User: The target is a DUF1801 domain-containing protein from Devosia sp.: MLNSSARNERFHSDEVAQNYAAWPDEIRHGALELRRLIFAVCGATEGAGKLVETLKWNVPAYLTEKPKSGTTLRVEAQPGAGTYGLFVPCQTSLIEQCRDLYADIFRYEKNRGLIFAPNETLPEPELRHFIAMALTYHLKSRAKQATVV

The starting design is an 84-residue minibinder: QQQEEGEDEEEIEEEQEEEDRMDKEEYRQYQKKQEEKNLKMLRILRRELREMEKSGLEGSREYKAILKEYRELRAFVRARRAQQ

Predicted starting complex, target first:
Amino acid sequence: MLNSSARNERFHSDEVAQNYAAWPDEIRHGALELRRLIFAVCGATEGAGKLVETLKWNVPAYLTEKPKSGTTLRVEAQPGAGTYGLFVPCQTSLIEQCRDLYADIFRYEKNRGLIFAPNETLPEPELRHFIAMALTYHLKSRAKQATVV
Amino acid sequence: QQQEEGEDEEEIEEEQEEEDRMDKEEYRQYQKKQEEKNLKMLRILRRELREMEKSGLEGSREYKAILKEYRELRAFVRARRAQQ
């Protein structure tokens, strides 16, 4: 199961792969689904740069390059709480915007992230939109997150 | 308003570096809090395992599930400490 996600989007480095491999199974399965969404959304989002997958502060991190269109996304496990999450720099307005748009659809960690349980169905339309906002956060023409109609 | 090319990427990179710099200490505090929760959970799981061992339940499906959870959490904690 895990390897099917890895086969669809190969890890950019062995260090990232090893980071995910150390996570408890149920958390890892959910987090790898989140990883798949990050790649899928990046490929479908006009103006987003190419994803760079790396480690930042000991966790998987996703940056955009050519152009540097977005802010940093991080995926992290909280096994003592039985959760995983998608994180952004707390100085961005992204979590505030997400609360305004989606309220109780997500669970939030302060102004830094979205939190998920291992077996919950991800709210994909809302989550895809949030990821797209993060991946285009620094585009001047896309700072308001204009949606193609 | 000007639609100038090239220079915006340098400005964006500076903004991204500032975001990471301002976020770094707060994220480290968050990680420290999460480590404390992980260690607490390890103690709870170990206590549950010991209680089941005293009751002769080492062969049960429930015991094996808790042991797996304990081993996975312990591996996670060890991996994070090796990175520090």
């Amino acid at each position: 199961m895990l390897n099917s996600s890895a086969r669809n989007e190969r890890f950019h480095s062995d260090e990232v792969a090893q980071n995910y491999a150390a996570w408890p199974d149920e958390i890892r399965h959910g987090a790898l689904e989140l990883r798949r969404l990050i790649f899928a959304v990046c490929g479908a989002t006009e103006g987003a740069g190419k994803l760079v997958e790396t480690l930042k502060w000991n966790v998987p991190a996703y940056l955009t390059e050519k152009p540097k269109s977005g802010t940093t996304l991080r995926v992290e496990a909280q096994p003592g709480a039985g959760t995983y999450g998608l994180f952004v720099p707390c100085q961005t307005s992204l979590i505030e915007q997400c609360r305004d748009l989606y309220a109780d659809i997500f669970r939030y960690e302060k102004n830094r992230g979205l939190i998920f349980a291992p077996n919950e169905t991800l709210p994909e339309p809302e989550l895809r939109h949030f990821i797209a906002m993060a991946l285009t956060y620094h585009l001047k023409s896309r700072a308001k997150q204009a949606t193609v109609v | 308003q000007q639609q100038e090319e090239g220079e915006d990427e340098e400005e964006i990179e500076e903004e991204q570096e500032e975001e990471d710099r301002m976020d770094k200490e707060e994220y480290r505090q968050y990680q420290k809090k999460q480590e404390e929760k992980n260690l607490k959970m390890l103690r709870i799981l170990r206590r549950e395992l010991r209680e089941m061992e005293k009751s002769g339940l080492e062969g049960s499906r429930e015991y094996k599930a808790i042991l797996k959870e304990y081993r996975e959490l312990r591996a996670f904690v060890r991996a994070r400490r090796a990175q520090q």

How does it sit on the target?

Reply: It uses two helices. On the first, binder E19 hydrogen-bonds to target T71 and H138, while D20, D23 and E26 form salt bridges with a basic target patch of K56, R74 and R112. Binder Y27 and Y30 lie against target W57 and F87. On the second helix, L73 and F76 meet the target around P79. Every structure and binding effect here is computed, from a model's assessment of the predicted interface, rather than measured.

User: What does E19R/E26K/E72M do to target engagement?

Reply: Engagement is predicted to be far weaker, and the binder cannot be placed reliably. Binder E19 bonded to target T71 and H138, E26 paired with target R112, and E72 bonded to the backbone of target D25. Two charge reversals near a basic patch plausibly cause repulsion, though no substitution is tested alone.

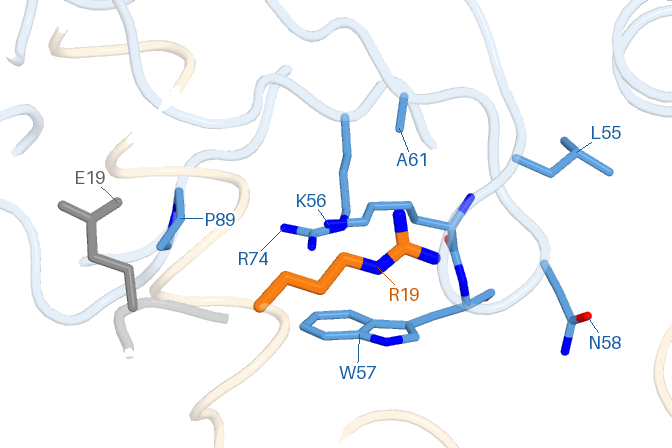
E19R laid onto the earlier pose, with the old side chain gray, the new one orange, and target residues including K56, W57, R74 and P89 blue. Throughout, dashed lines are the polar contacts of just the one model drawn; only those that persist from model to model count as bonds in the text.

User: Is E15R/N38Q bad news for binding?

Reply: Yes, predicted binding is far worse, with no dependable pose. On the first helix, E15 hydrogen-bonded to target H138, and N38 to the backbone of target G80. Arginine reverses a charge, and glutamine carries the amide one carbon farther out, so either could spoil a bond.

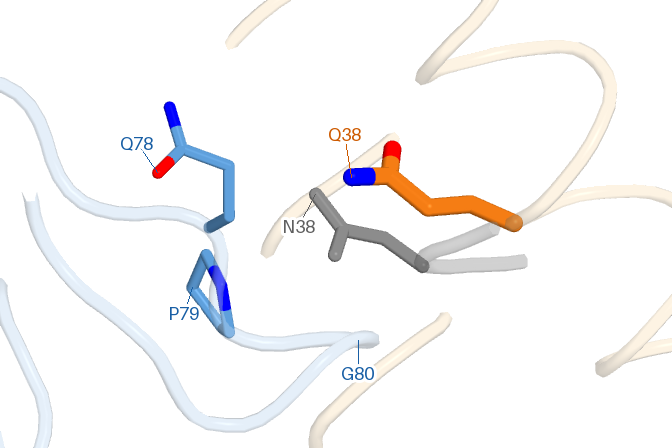
N38Q beside target Q78, P79 and G80.

User: Does E13I/L73V favour binding or disfavour it?

Reply: Neither, the prediction suggests, so the starting design stays. Binder I13 still rests against target K68, and V73 against target P79. Binder D20 loses its salt bridge to target R74, and F76 its contact with target P24, at no evident net cost. Both substituted sites seem to accept other side chains.

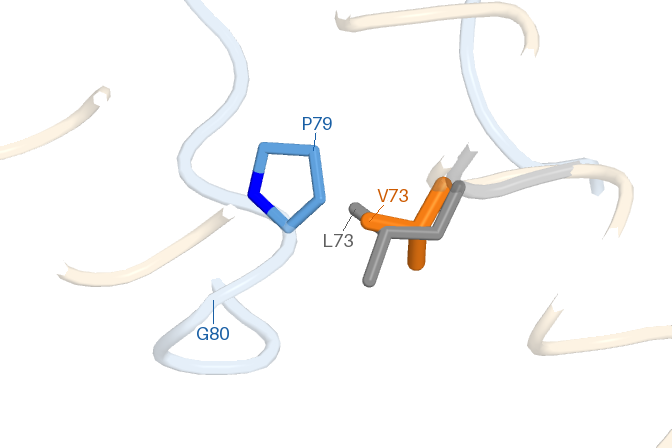
L73V beside target P79 and G80.

User: Does E9Y/E19R/L73F make a better or a worse binder?

Reply: A far worse one in the prediction, with no trustworthy placement. Binder E9, early in the first helix, only grazed target P67, and L73 lay against target P79. E19R again removes the carboxylate that bonded to target T71 and H138, making it a suspect, although the added rings may also interfere.

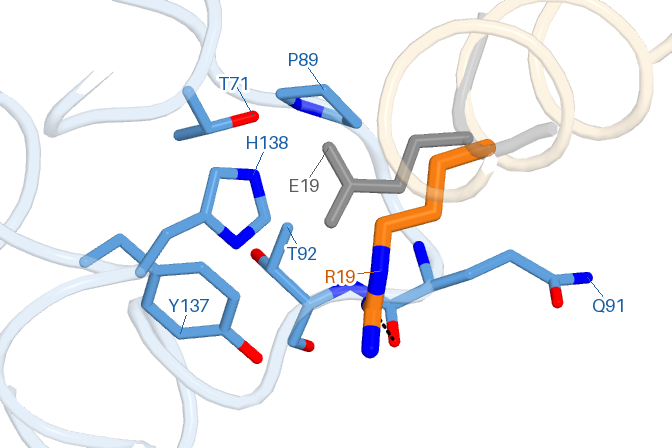
E19R with target T71, P89, Y137 and H138.

User: Judge N38Q/R80V: does binding drop?

Reply: Yes, predicted binding drops steeply, and the pose becomes uncertain. Valine cannot reproduce the salt bridge from R80, near the end of the second helix, to target E76. However, N38Q is present again and may disturb the bond to target G80, so the cause remains open.

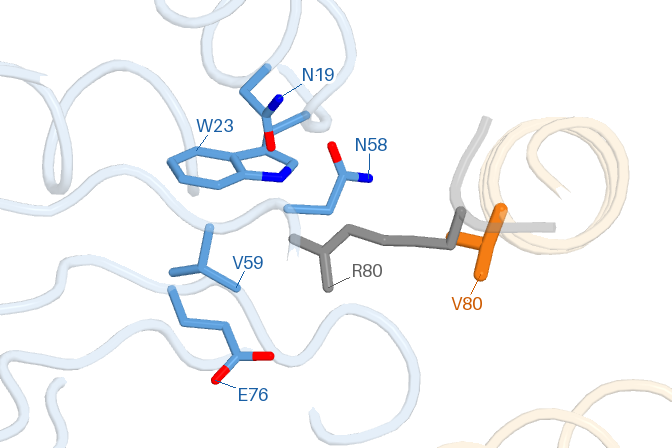
R80V with target W23, N58 and E76.

User: Where does D20Y/R80E/Q83R land relative to the running best?

Reply: Far below it in the prediction, without a settled pose. Binder D20 paired with target K56 and R74, R80 paired with target E76, and Q83 touched target N58. Tyrosine removes a complementary charge, and glutamate would face another acid, both plausible penalties.

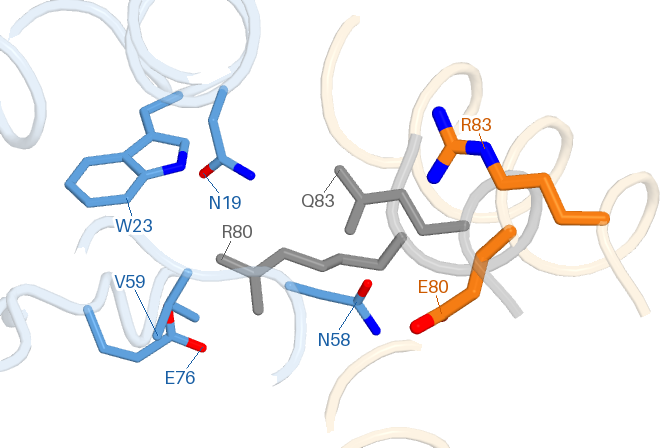
Q83R and R80E laid onto the earlier pose, with target N19, N58 and E76.

User: Predict the consequence of D20V/Y30D for engagement.

Reply: Much weaker engagement is expected. Binder V20 gives up the salt bridges to target K56 and R74 and only brushes W57. Binder Y30 covered target F87, E109 and R112; D30 gains a salt bridge to R112 but leaves F87 and sits near the target acids E76 and E109. The new pairing apparently cannot offset the losses and repulsion.

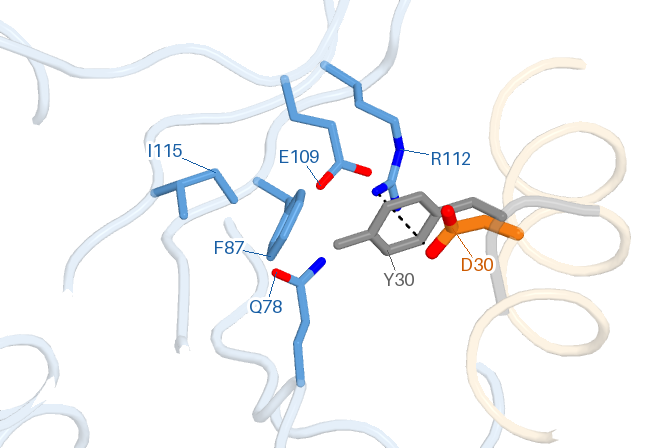
Y30D with target F87, E109 and R112.

User: Is E19Y/M41N/E72N bad news for the binder?

Reply: Yes, modelled binding is far poorer, and no clear arrangement emerges. Binder M41 touched target G80, and E72 met target P24 and D25. Tyrosine at binder position 19 puts a bulky neutral ring where an acid bonded to target T71 and H138, which may fit poorly.

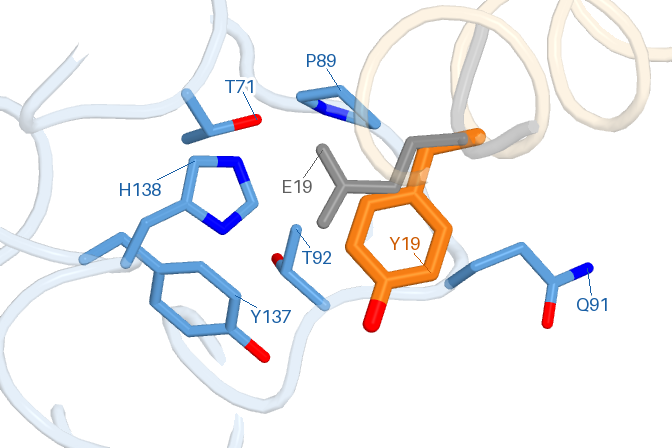
E19Y with target T71, P89 and H138.

User: Is binding favoured or disfavoured by D23W/N38E?

Reply: Strongly disfavoured, by prediction, and the new contacts cannot be read reliably. Binder D23 bridged target R74 and R112, bonded to the C90 backbone, and nestled against W57 and P89. Tryptophan lacks the charge and is probably too large there. Binder E38 also lacks the amide with which N38 bonded to target G80.

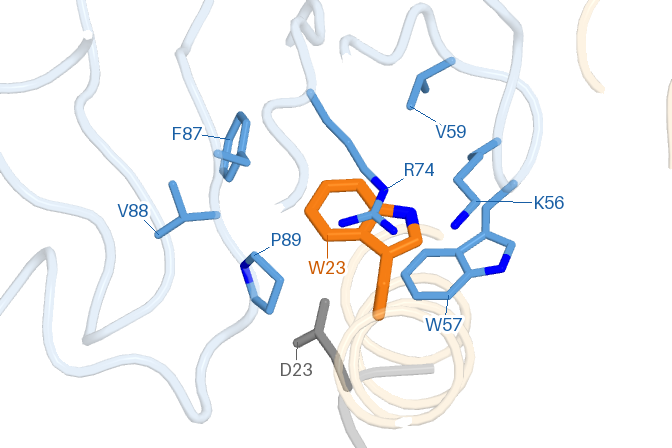
D23W laid onto the earlier pose, with target W57, R74, F87 and P89.

User: Is the binder better or worse with E19F/L73K?

Reply: It is predicted to be far worse, with no convincing pose. Phenylalanine cannot make the hydrogen bonds from binder E19 to target T71 and H138, and K73 introduces a charge where leucine met target P79. Every variant replacing E19 has fared badly, though always alongside other substitutions.

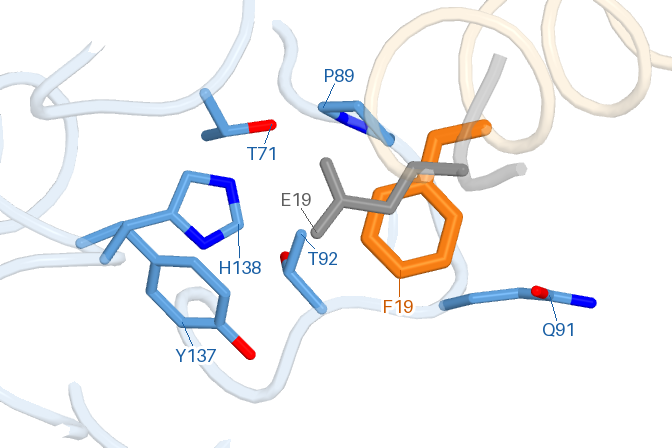
E19F with target T71, P89 and H138.

User: Does binding drop with Q16N/D20Q/Y30E?

Reply: Yes, computed binding drops. The shorter binder N16 bonds to target H138 instead of the G70 backbone, and neutral Q20 loses the salt bridges to target K56 and R74. Binder E30 pairs with target K110 but abandons F87 and lies near the acidic E109. As with D20V/Y30D, this suggests the binder does better with an acid at 20 and a ring at 30.

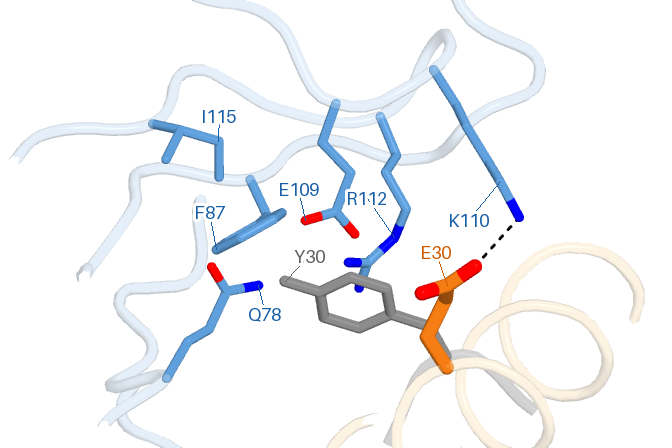
Y30E with target F87, E109, K110 and R112.

User: How does E11L/M22G/F76I compare with the running best?

Reply: It is predicted to land below it, so the starting design still stands. Binder L11 loses the salt bridge to target K140, and G22 scarcely reaches target Q91, which methionine lay against. Binder F76 spanned target W23, P24, A77 and P79, whereas isoleucine retains only P79. Reduced packing may explain the decline, and glycine may also loosen the first helix.

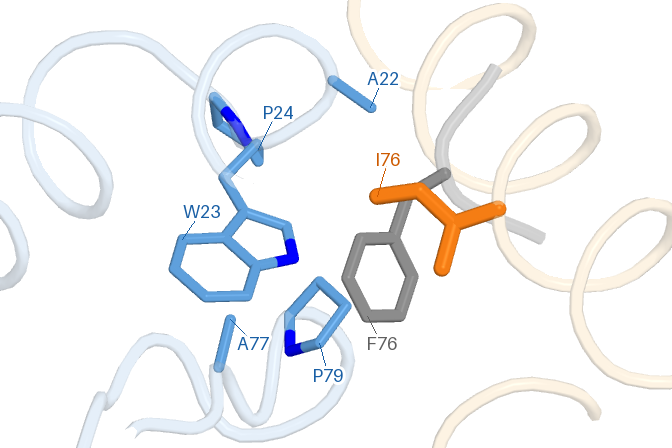
F76I with target W23, P24, A77 and P79.

User: What happens to engagement with M22D/K37I/A79F?

Reply: Stronger engagement is predicted, and this becomes the running best. On the second helix, A79 hardly reached target A22, while F79 lies across target Q18, N19 and A22. Binder I37 settles against target G80, which lysine only skimmed, and D22 keeps the contact with target Q91. Binder Q83 gains hydrogen bonds to target N19 and N58, though F76 leaves target P24 and A77. Added hydrophobic packing is a likely reason, but no single substitution can take the credit.

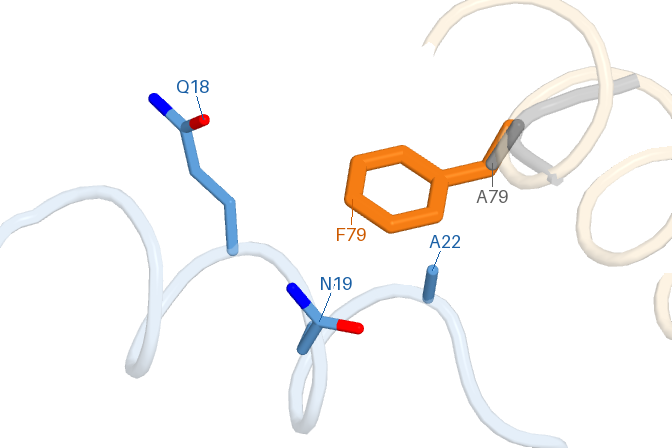
A79F with target Q18, N19 and A22.

User: Is N38L/M41L/L73K bad news for binding?

Reply: No, it is predicted to be neither good nor bad, and is not carried forward. Binder L38 exchanges the hydrogen bond to target G80 for packing against P79 and G80, and L41 still touches target G80. Binder K73 stays against target P79 and adds a bond to its backbone. The N38 hydrogen bond therefore seems dispensable, at least in this combination.

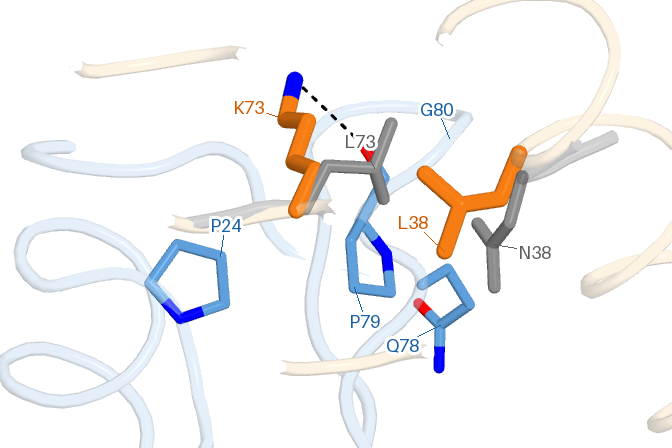
N38L and L73K with target Q78, P79 and G80.

User: Does E9Q/F76L favour or disfavour binding?

Reply: Neither, as modelled, so the running best is unchanged. Binder Q9 preserves the bond to the backbone of target K68, suggesting that charge is unnecessary there. Binder L76 keeps the contacts with target W23 and P79 and adds A22. Unlike the earlier isoleucine it reaches W23, so shape may matter more here than aromaticity.

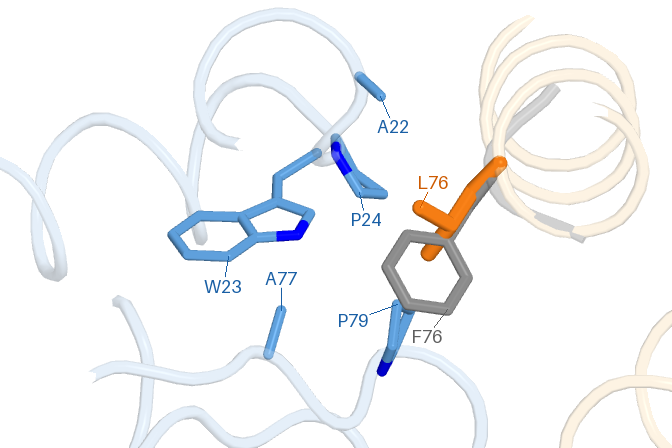
F76L with target A22, W23 and P79.

User: Does Y27H/M41Q give a better or a worse binder?

Reply: A better one by prediction, and it becomes the running best. On the first helix, H27 rests against target W57 and bonds to target E76, just as tyrosine did in the previous running best. Binder Q41 touches target G80 as methionine did. Nearby, binder E26 gains a salt bridge to target K110 and packing against R112, and binder Y30 reaches target Q78. The smaller ring may let its neighbours settle, but the substituted residues' own contacts do not explain the gain.

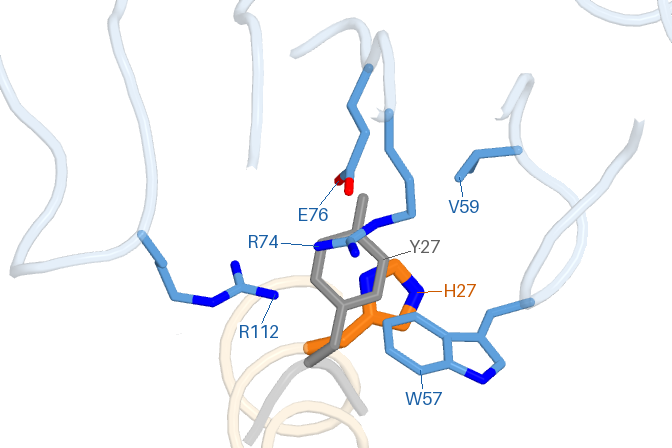
Y27H with target W57, R74 and E76.

User: Judge Q16P/Y30H/E72R: does binding fall?

Reply: Yes, predicted binding falls sharply, leaving no reliable pose. Binder Q16 bonded to the backbone of target G70, Y30 covered target Q78, F87 and E109, and E72 bonded to the backbone of target D25. Proline could distort the first helix, and histidine offers less surface. Arginine might seem suited to the acidic D25, but any benefit is hidden in this combination.

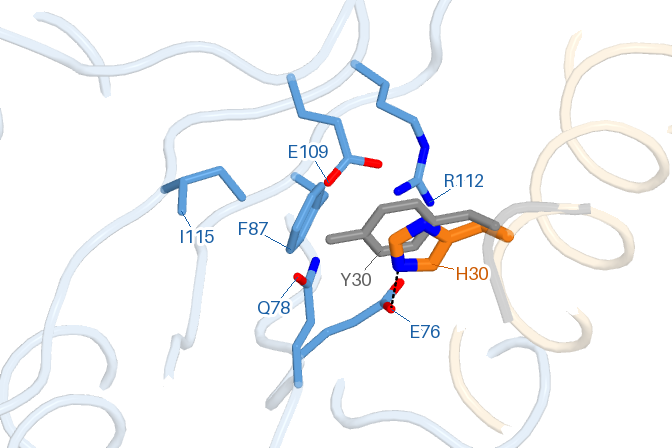
Y30H with target Q78, F87 and E109.

User: Which design is best overall?

Reply: The one carrying M22D/Y27H/K37I/M41Q/A79F, which has a confidently modelled interface and is predicted to bind far better than the start.

Its sequence is: QQQEEGEDEEEIEEEQEEEDRDDKEEHRQYQKKQEEINLKQLRILRRELREMEKSGLEGSREYKAILKEYRELRAFVRFRRAQQ

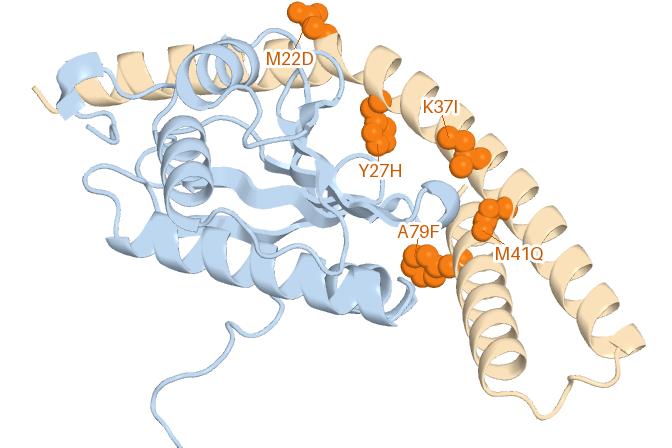
The final complex, with the target pale blue, the binder pale orange, and side chains that differ from the start as orange spheres.

User: What does this target want from a binder?

Reply: The predictions favour an acidic face on the first helix: E19 for target T71 and H138, D20 for target K56, D23 for target R74 and R112, and E26 for target K110. Beyond these they favour rings, with binder H27 against target W57 and E76, and binder Y30 over target F87.

They also favour hydrophobic packing from binder I37 onto target G80 and from binder F79 onto target Q18, N19 and A22, with phenylalanine or leucine at binder position 76 reaching target W23 and P79. Binder positions 13, 41 and 73 appear more tolerant.

The predictions argue against replacing the central acids with basic, neutral or bulky residues, putting an acid at position 30, or placing proline or glycine within the first helix. Both variants replacing binder R80 also fare badly. Because the substitutions always come in groups, each of these preferences is an inference.